Interviewer: The target is a lipoprotein, or possibly one domain of it: MKQIKLWLAILPFAVIACSDETTEGKIENTNTSKASKEETTGPSNPENPYDAAGNFYSKILDILDTDGLELNSVEHAAAMIDSIADTYPELDGMTNDAVLHQRIHQLTSIVGSEATMDDILLSSILGQKARTSLMQLESLLTLHADDPYQTFYAQIVSYEQDVQANSSLSAADKQMLLTTSSVVRYSTERKRKDKDWETSVTRIAQTVFASEQNVVLGLKMAAAVGICQKHGVLE

The starting design is an 82-residue minibinder: NAEEIKKKLEKIKKYMSKKKYKKVVKTFNEVIDLINNSQIKRYIKRGAKRFDKASESKKKKIVSRFIKALEYLLEEEEQQQQ

Computed backbone of the complex, before any changes:
């Protein structure tokens, strides 16, 4: 019952899952506690209005990316993700059009894709300034590939602040960039903990572009591509 | 346990067609007891909770996708020779 009020107070634009309310006491702290500090070291970024994308991407994968679970097809991964996502009421408000089962051919194409960032930008609807911004995000991942996660995380948070402040970017372009960067923050943390996690920023961007502004579809597609690539599932 | 889970899924389909939603929830809980993987248990438990509180149209969606997902999971286990 109390969860609904905290839900609405956090973000006005997107369905943002509250944290599990584990630390949301009624005490009006100034957020200087050690718990606040540890929360800001990643992977979440509450200042990104689309951080629910990465958050639920990660929660879905915490179910799927478990020892002993074998996925033999893209269709199986899609079915599991659709069903797992149904268990999160926070995702209900996004759309009924976020059904992976209707996107199997598209998912299969992305899982096996070797398209470069340049290739996907040429076919994207992003404006030129947004294309430049996405290339900057890719560069940050490359530059910090061998750095501690916290170093990369700080750079991505700074990137997200810059995107939000950039008046030259359309609202639609900001949504695509910030959805992509949110998923990248969580995907990169997963890669640091699991050497077999191979999803690239390019594949994540490709899934967000394929989702046509549907944040829930985008996070589902990114989860599907990632788990299929980890398991070597191409069909 | 795979055959027993399959029987529970068939019961869920039957109870859904008869709109016996409390029996659907009970059967979800019986499936949970047959699952050894803690992450899959959490998923099913959350699903049963969502089903119980959901509107009738949402109940149908949750169950339809749940059954499809678990039928795939059971098929994958059998193909691994289990």
């Amino acid at each position: 019952m109390k969860q609904i009020k905290l839900w609405l107070a956090i973000l006005p634009f997107a369905v943002i899952a509250c944290s599990d309310e584990t630390t949301e006491g009624k005490i009006e702290n100034t957020n200087t506690s050690k718990a606040s500090k540890e929360e800001t070291t990643g992977p979440s970024n509450p200042e990104n209005p689309y951080d629910a994308a990465g958050n639920f991407y990660s929660k879905i994968l915490d179910i799927l990316d478990t020892d002993g679970l074998e996925l033999n097809s893209v269709e199986h991964a899609a079915a599991m993700i659709d069903s797992i996502a149904d268990t999160y009421p926070e995702l209900d408000g996004m759309t009924n059009d976020a059904v992976l089962h209707q996107r199997i051919h598209q998912l299969t194409s992305i899982v096996g894709s070797e398209a470069t960032m340049d290739d996907i930008l040429l076919s994207s609807i992003l404006g030129q300034k947004a294309r430049t911004s996405l290339m900057q995000l890719e560069s940050l991942l490359t530059l910090h590939a061998d750095d501690p996660y916290q170093t990369f995380y700080a750079q991505i948070v700074s990137y997200e602040q810059d995107v939000q402040a950039n008046s030259s970017l359309s609202a639609a372009d900001k949504q695509m960039l910030l959805t992509t960067s949110s998923v990248v923050r969580y995907s990169t943390e997963r890669k640091r903990k699991d050497k077999d996690w191979e999803t690239s920023v390019t594949r994540i961007a490709q899934t967000v572009f394929a989702s046509e502004q549907n944040v829930v579809l985008g996070l589902k597609m990114a989860a599907a591509v990632g788990i299929c690539q980890k398991h070597g599932v191409l069909e | 346990n795979a055959e027993e889970i399959k029987k529970k899924l068939e019961k869920i389909k039957k109870y859904m067609s008869k709109k016996k939603y409390k029996k659907v929830v009970k059967t979800f809980n019986e499936v949970i007891d047959l699952i050894n993987n803690s992450q899959i248990k959490r998923y099913i438990k959350r699903g049963a909770k969502r089903f119980d509180k959901a509107s009738e149209s949402k109940k149908k969606k949750i169950v339809s996708r749940f059954i499809k997902a678990l039928e795939y999971l059971l098929e994958e286990e059998e193909q691994q020779q289990q």

Where do they meet?

Designer: The binder's third and fourth helices lie against a largely helical patch of the target, where hydrophobic Ile63, Leu69 and Met80 sit among acids such as Asp86 and Asp92. All structures and binding effects here are computed, not measured. Each candidate is compared with the baseline, the best design so far.

Interviewer: Does mutating the binder's lysine 68 to serine improve binding?

Designer: No, a large regression is predicted. Lys68, on helix 4, rests against target Ala79 and hydrogen-bonds to His101. Serine, probably too short to reach, makes no lasting contact, and neighbouring binder Tyr72 loses target Glu75.

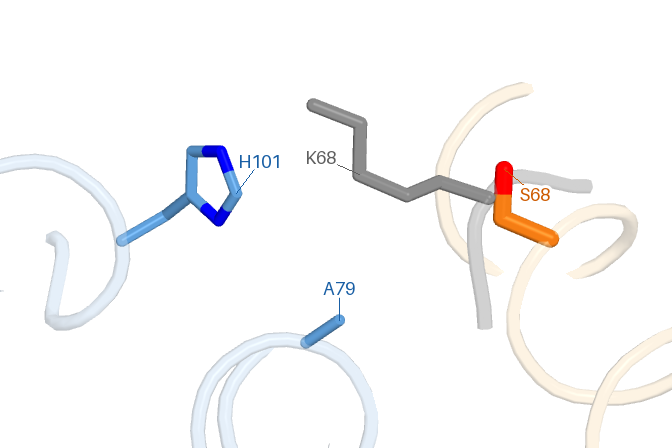
Lysine 68 to serine near target Ala79 and His101, with the old side chain gray, the new one orange and target residues blue. In every panel, a dashed line is a polar contact in that particular model; the text goes by what most predictions agree on, which may be fewer bonds.

Interviewer: Does arginine 46 to methionine improve recognition?

Designer: No, predicted recognition worsens sharply. Arg46, on helix 3, lies against target Thr87 and Tyr88. Methionine yields no reliable placement of the binder, suggesting that a long side chain without the charged tip is insufficient.

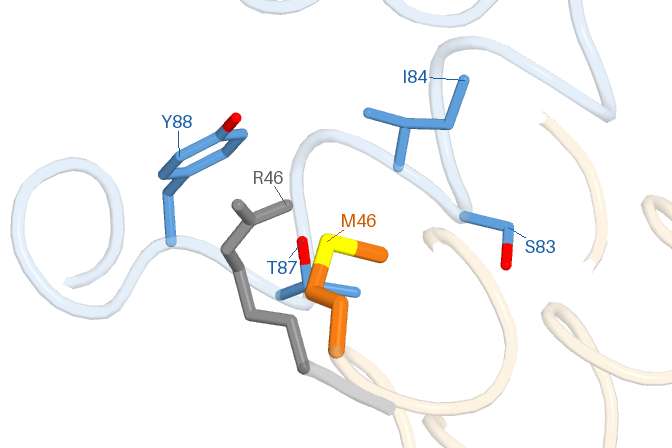
Arginine 46 to methionine, overlaid on the baseline pose, with target Ile84, Thr87 and Tyr88.

Interviewer: Tell me whether arginine 50 to valine leaves binding better or worse.

Designer: Far worse, as modelled. Arg50 hydrogen-bonds to the target's Asp86 backbone, touches Thr87 and Pro89, and forms a salt bridge with Asp92. Valine has neither the reach nor the charge, and the binder shifts position, presumably for want of that anchor.

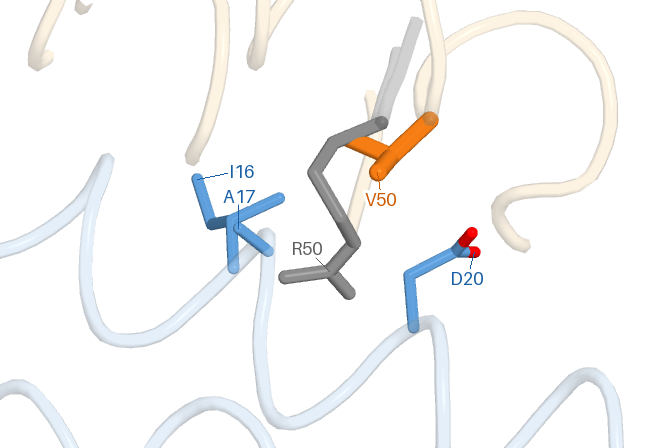
Arginine 50 to valine, with the baseline overlaid on the candidate's pose, near target Ile16, Ala17 and Asp20.

Interviewer: Is glutamine 39 to lysine, with arginine 42 to glutamate, an improvement?

Designer: Yes, a predicted improvement, and both mutations enter the baseline. On helix 3, Lys39 keeps glutamine's contacts with target Ile63 and Thr66, while Glu42 settles against Ile63, where arginine has no stable contact. That added packing may help, but neither mutation can take sole credit.

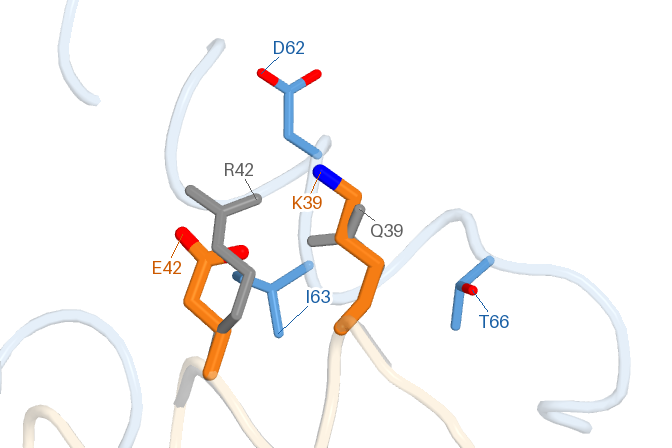
Glutamine 39 to lysine and arginine 42 to glutamate, with target Asp62, Ile63 and Thr66.

Interviewer: Does arginine 65 to glutamine improve recognition?

Designer: No, computed recognition is much worse. On helix 4, glutamine keeps the contact with target Ser83, adds Asp82, and replaces a salt bridge to Asp86 with a hydrogen bond. These contacts alone don't account for such a drop.

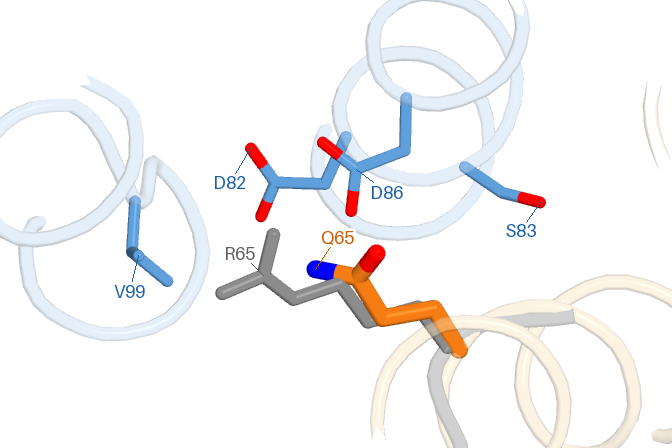
Arginine 65 to glutamine, with target Asp82, Ser83 and Asp86.

Interviewer: Is binding better or worse with isoleucine 62 to valine plus glutamate 76 to aspartate?

Designer: Much worse, by prediction. Ile62 only grazes target Asp86, and valine loses that. Asp76 keeps glutamate's hydrogen bond to target Asn72 and adds one to His76. Elsewhere, despite some gains, binder Lys58 loses its salt bridge to target Asp92, and Glu42 leaves Ile63. Either mutation could be responsible.

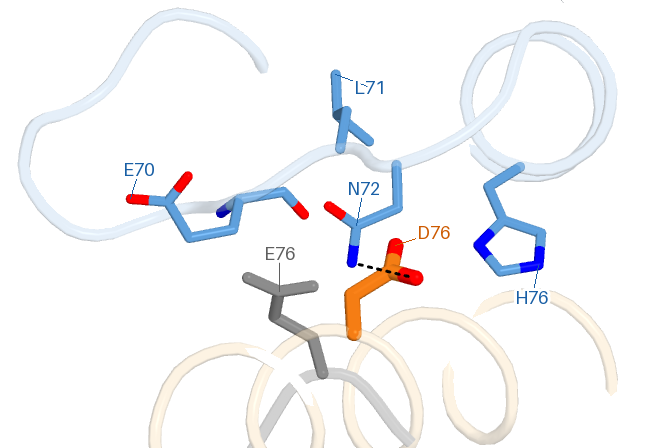
Glutamate 76 to aspartate, with target Glu70, Asn72 and His76.

Interviewer: Does arginine 65 to asparagine improve binding?

Designer: Yes, modelled binding improves, and Asn65 is carried forward. It trades the salt bridge for a hydrogen bond to target Asp86 and lies against Asp82 and Ser83, just as glutamine does. The shorter amide may fit more comfortably, but the contacts don't explain their opposite outcomes.

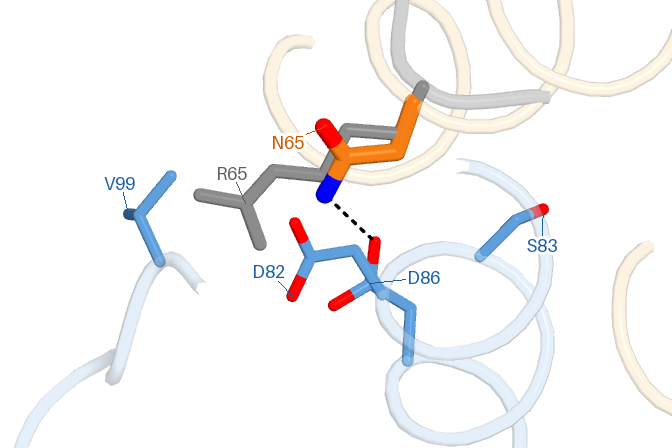
Arginine 65 to asparagine, with target Asp82, Ser83 and Asp86.

Interviewer: Is recognition improved by tyrosine 72 to asparagine?

Designer: No, predicted recognition is essentially unaffected, so tyrosine stays. Its ring spans target Glu75, His76 and Ala79, whereas asparagine touches only His76. New contacts, from binder Ala69 to target Ala79 and binder Glu76 to target His76, may compensate.

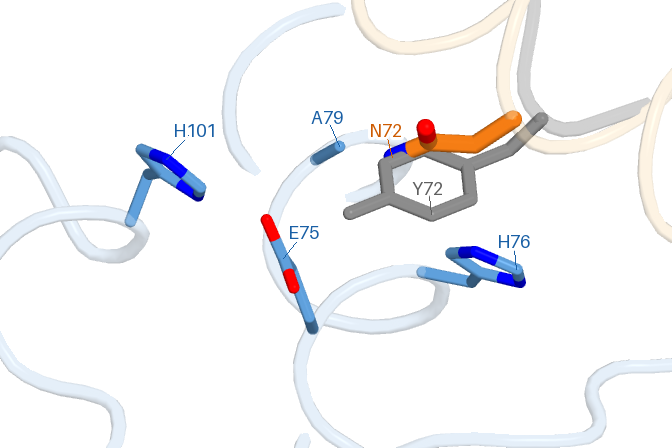
Tyrosine 72 to asparagine, with target Glu75, His76 and Ala79.

Interviewer: Tell me whether lysine 61 to leucine helps or hurts.

Designer: It hurts badly in the prediction. Lys61, on helix 4, rests against target Asp97. Leucine merely brushes Asp86 and Thr95, and binder Glu42 loses Ile63. A hydrophobic side chain probably suits these acidic surroundings less than a positive one.

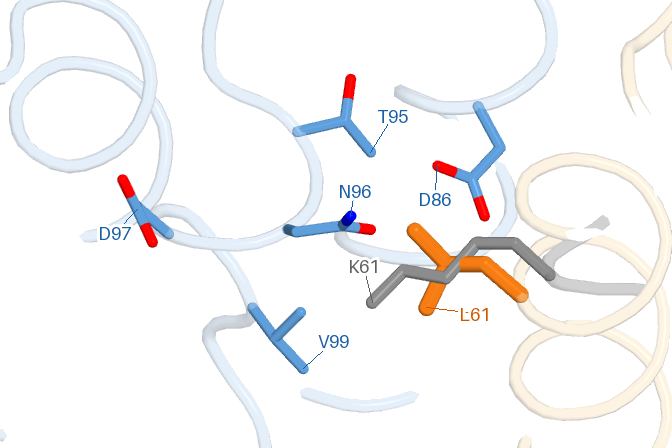
Lysine 61 to leucine, with target Asp86, Thr95 and Asp97.

Interviewer: Do tyrosine 43 to phenylalanine and asparagine 65 to threonine together represent an improvement?

Designer: No, a large predicted regression. Tyr43 nestles among target Ile63, Ile84 and Thr87 and hydrogen-bonds to Ser83. Phenylalanine lacks the hydroxyl for that bond, and threonine removes the amide that meets Asp86. No dependable pose emerges, and either change could be the cause.

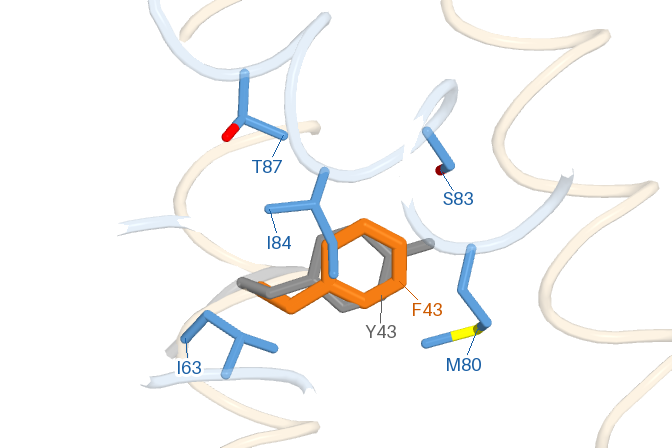
Tyrosine 43 to phenylalanine, overlaid on the baseline pose, with target Ile63, Ser83, Ile84 and Thr87.

Interviewer: Does glutamate 76 to alanine confer improved recognition?

Designer: Yes, computed recognition improves, and Ala76 joins the baseline. Glutamate touches target Glu70, Asn72 and His76, with a hydrogen bond to the Asn72 backbone. Alanine keeps only Glu70, and binder Lys68 loses His101. Removing a negative charge beside Glu70 plausibly outweighs those losses.

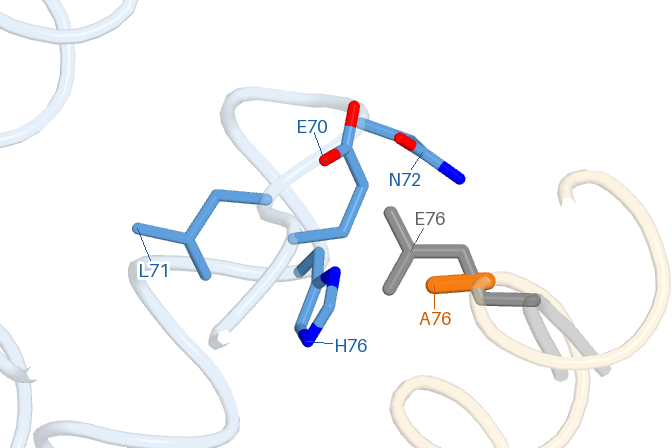
Glutamate 76 to alanine, with target Glu70, Asn72 and His76.

Interviewer: Is glutamate 42 to alanine, with tyrosine 72 to asparagine, better or worse?

Designer: Worse, as predicted. Ala42 loses target Ile63, binder Asn72 again keeps only His76, and Lys39 leaves Thr66. Since the tyrosine mutation alone is neutral on an earlier baseline, suspicion falls on position 42, though the changed background leaves doubt.

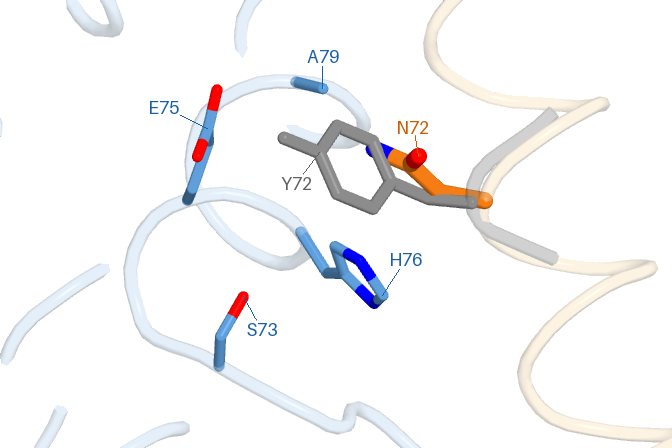
Tyrosine 72 to asparagine, with target Ser73, Glu75, His76 and Ala79.

Interviewer: Does isoleucine 40 to leucine improve binding?

Designer: No, modelled binding is neither better nor worse, and isoleucine stays. Both side chains reach from helix 3 to target Leu69, so similar hydrophobic bulk seems to serve equally well.

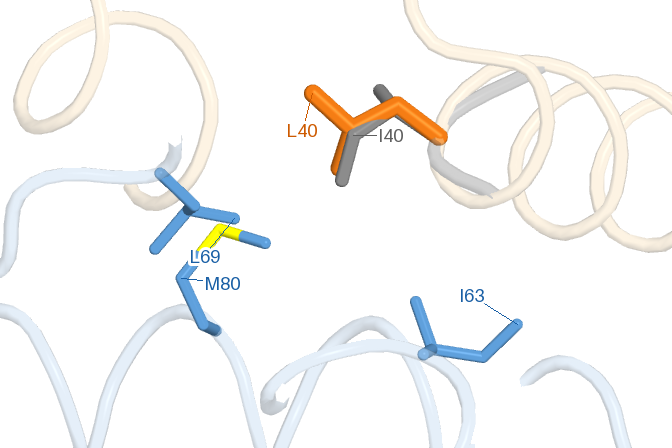
Isoleucine 40 to leucine, with target Ile63, Leu69 and Met80.

Interviewer: Do tyrosine 72 to tryptophan and leucine 73 to glutamine improve recognition?

Designer: No, predicted recognition is about the same, so neither is kept. Tryptophan retains target Glu75 and His76 but loses Ala79. Glutamine retains Leu69, gives up Met80 and hydrogen-bonds to His76. The polar gain may offset the lost packing.

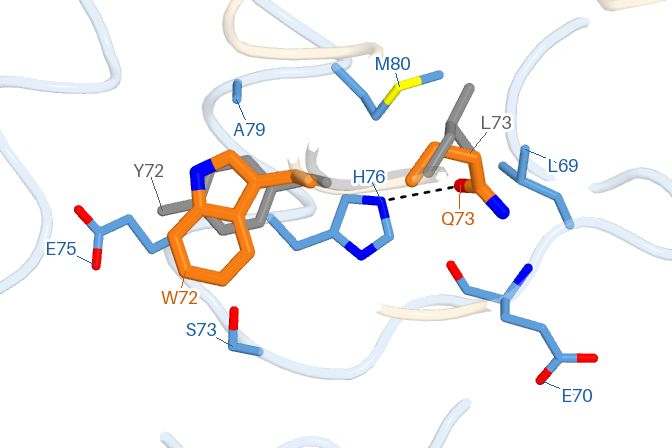
Tyrosine 72 to tryptophan and leucine 73 to glutamine, with target Leu69, Glu75, His76, Ala79 and Met80.

Interviewer: Tell me how binding fares with asparagine 65 to histidine plus phenylalanine 66 to glutamine.

Designer: Far worse, in the computation. Histidine preserves asparagine's contacts, including the hydrogen bond to target Asp86, and position 66 only skims the target either way. Elsewhere, despite some gains, binder Asn37 loses its bond to the target's Asp67 backbone, Glu42 loses Ile63, and Tyr43 loses Thr87. Histidine's bulk or the missing phenylalanine might unsettle the helices.

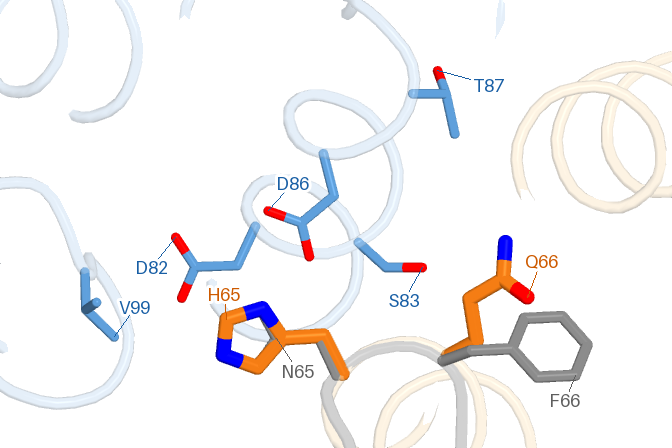
Asparagine 65 to histidine and phenylalanine 66 to glutamine, with target Asp82, Ser83, Asp86 and Thr87.

Interviewer: Is alanine 69 to leucine, with glutamine 80 to glutamate, an improvement?

Designer: No, a severe predicted regression, with no convincing pose. Ala69 sits against target Met80, where leucine may not fit. Binder Gln80 skims target Glu70, which could repel a glutamate. The two effects can't be separated.

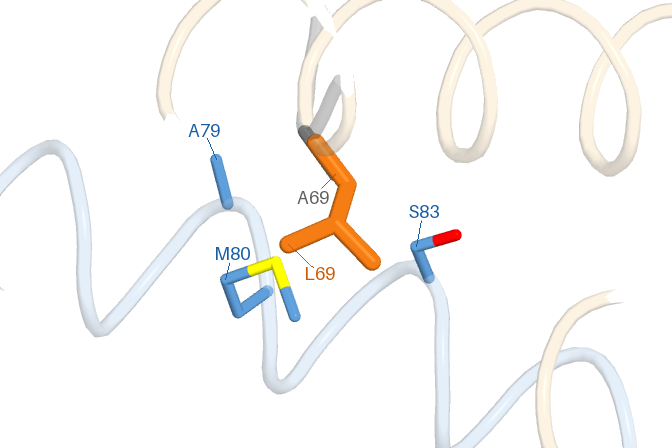
Alanine 69 to leucine, overlaid on the baseline pose, with target Ala79, Met80 and Ser83.

Interviewer: Which design comes out best?

Designer: The one carrying Lys39, Glu42, Asn65 and Ala76, which has a confidently modelled interface and far better predicted binding than the start. Its sequence is: NAEEIKKKLEKIKKYMSKKKYKKVVKTFNEVIDLINNSKIKEYIKRGAKRFDKASESKKKKIVSNFIKALEYLLEAEEQQQQ

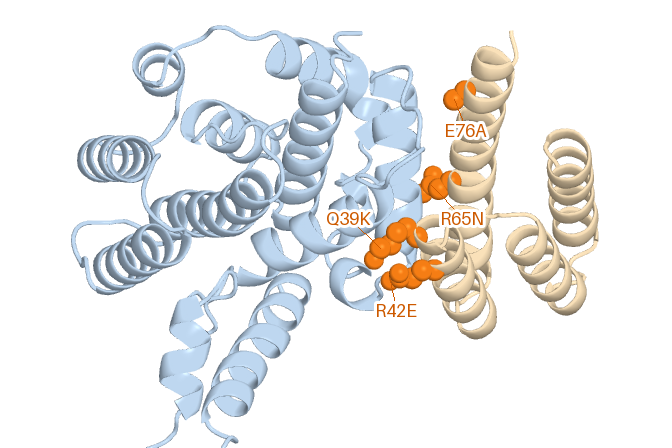
The final complex, with the target pale blue, the binder pale orange and side chains differing from the start as orange spheres.

Interviewer: What does this target want from a binder?

Designer: On helix 3, the predictions favor Arg46 against target Thr87 and Tyr88, and Arg50 reaching Asp92. They also support Lys39 and Glu42 against Ile63, and probably Tyr43 bonding to Ser83, though these are only tested in pairs. On helix 4, they favor Lys61 near the target's acids, Asn65 bonding to Asp86, long Lys68 over Ala79, neutral Ala76 beside Glu70 and, tentatively, small Ala69 against Met80.

Binder positions 40, 72 and 73 appear more tolerant. The predictions argue against hydrophobic replacements at 46, 50 and 61, serine at 68, glutamine at 65, and probably negative charge next to target Glu70.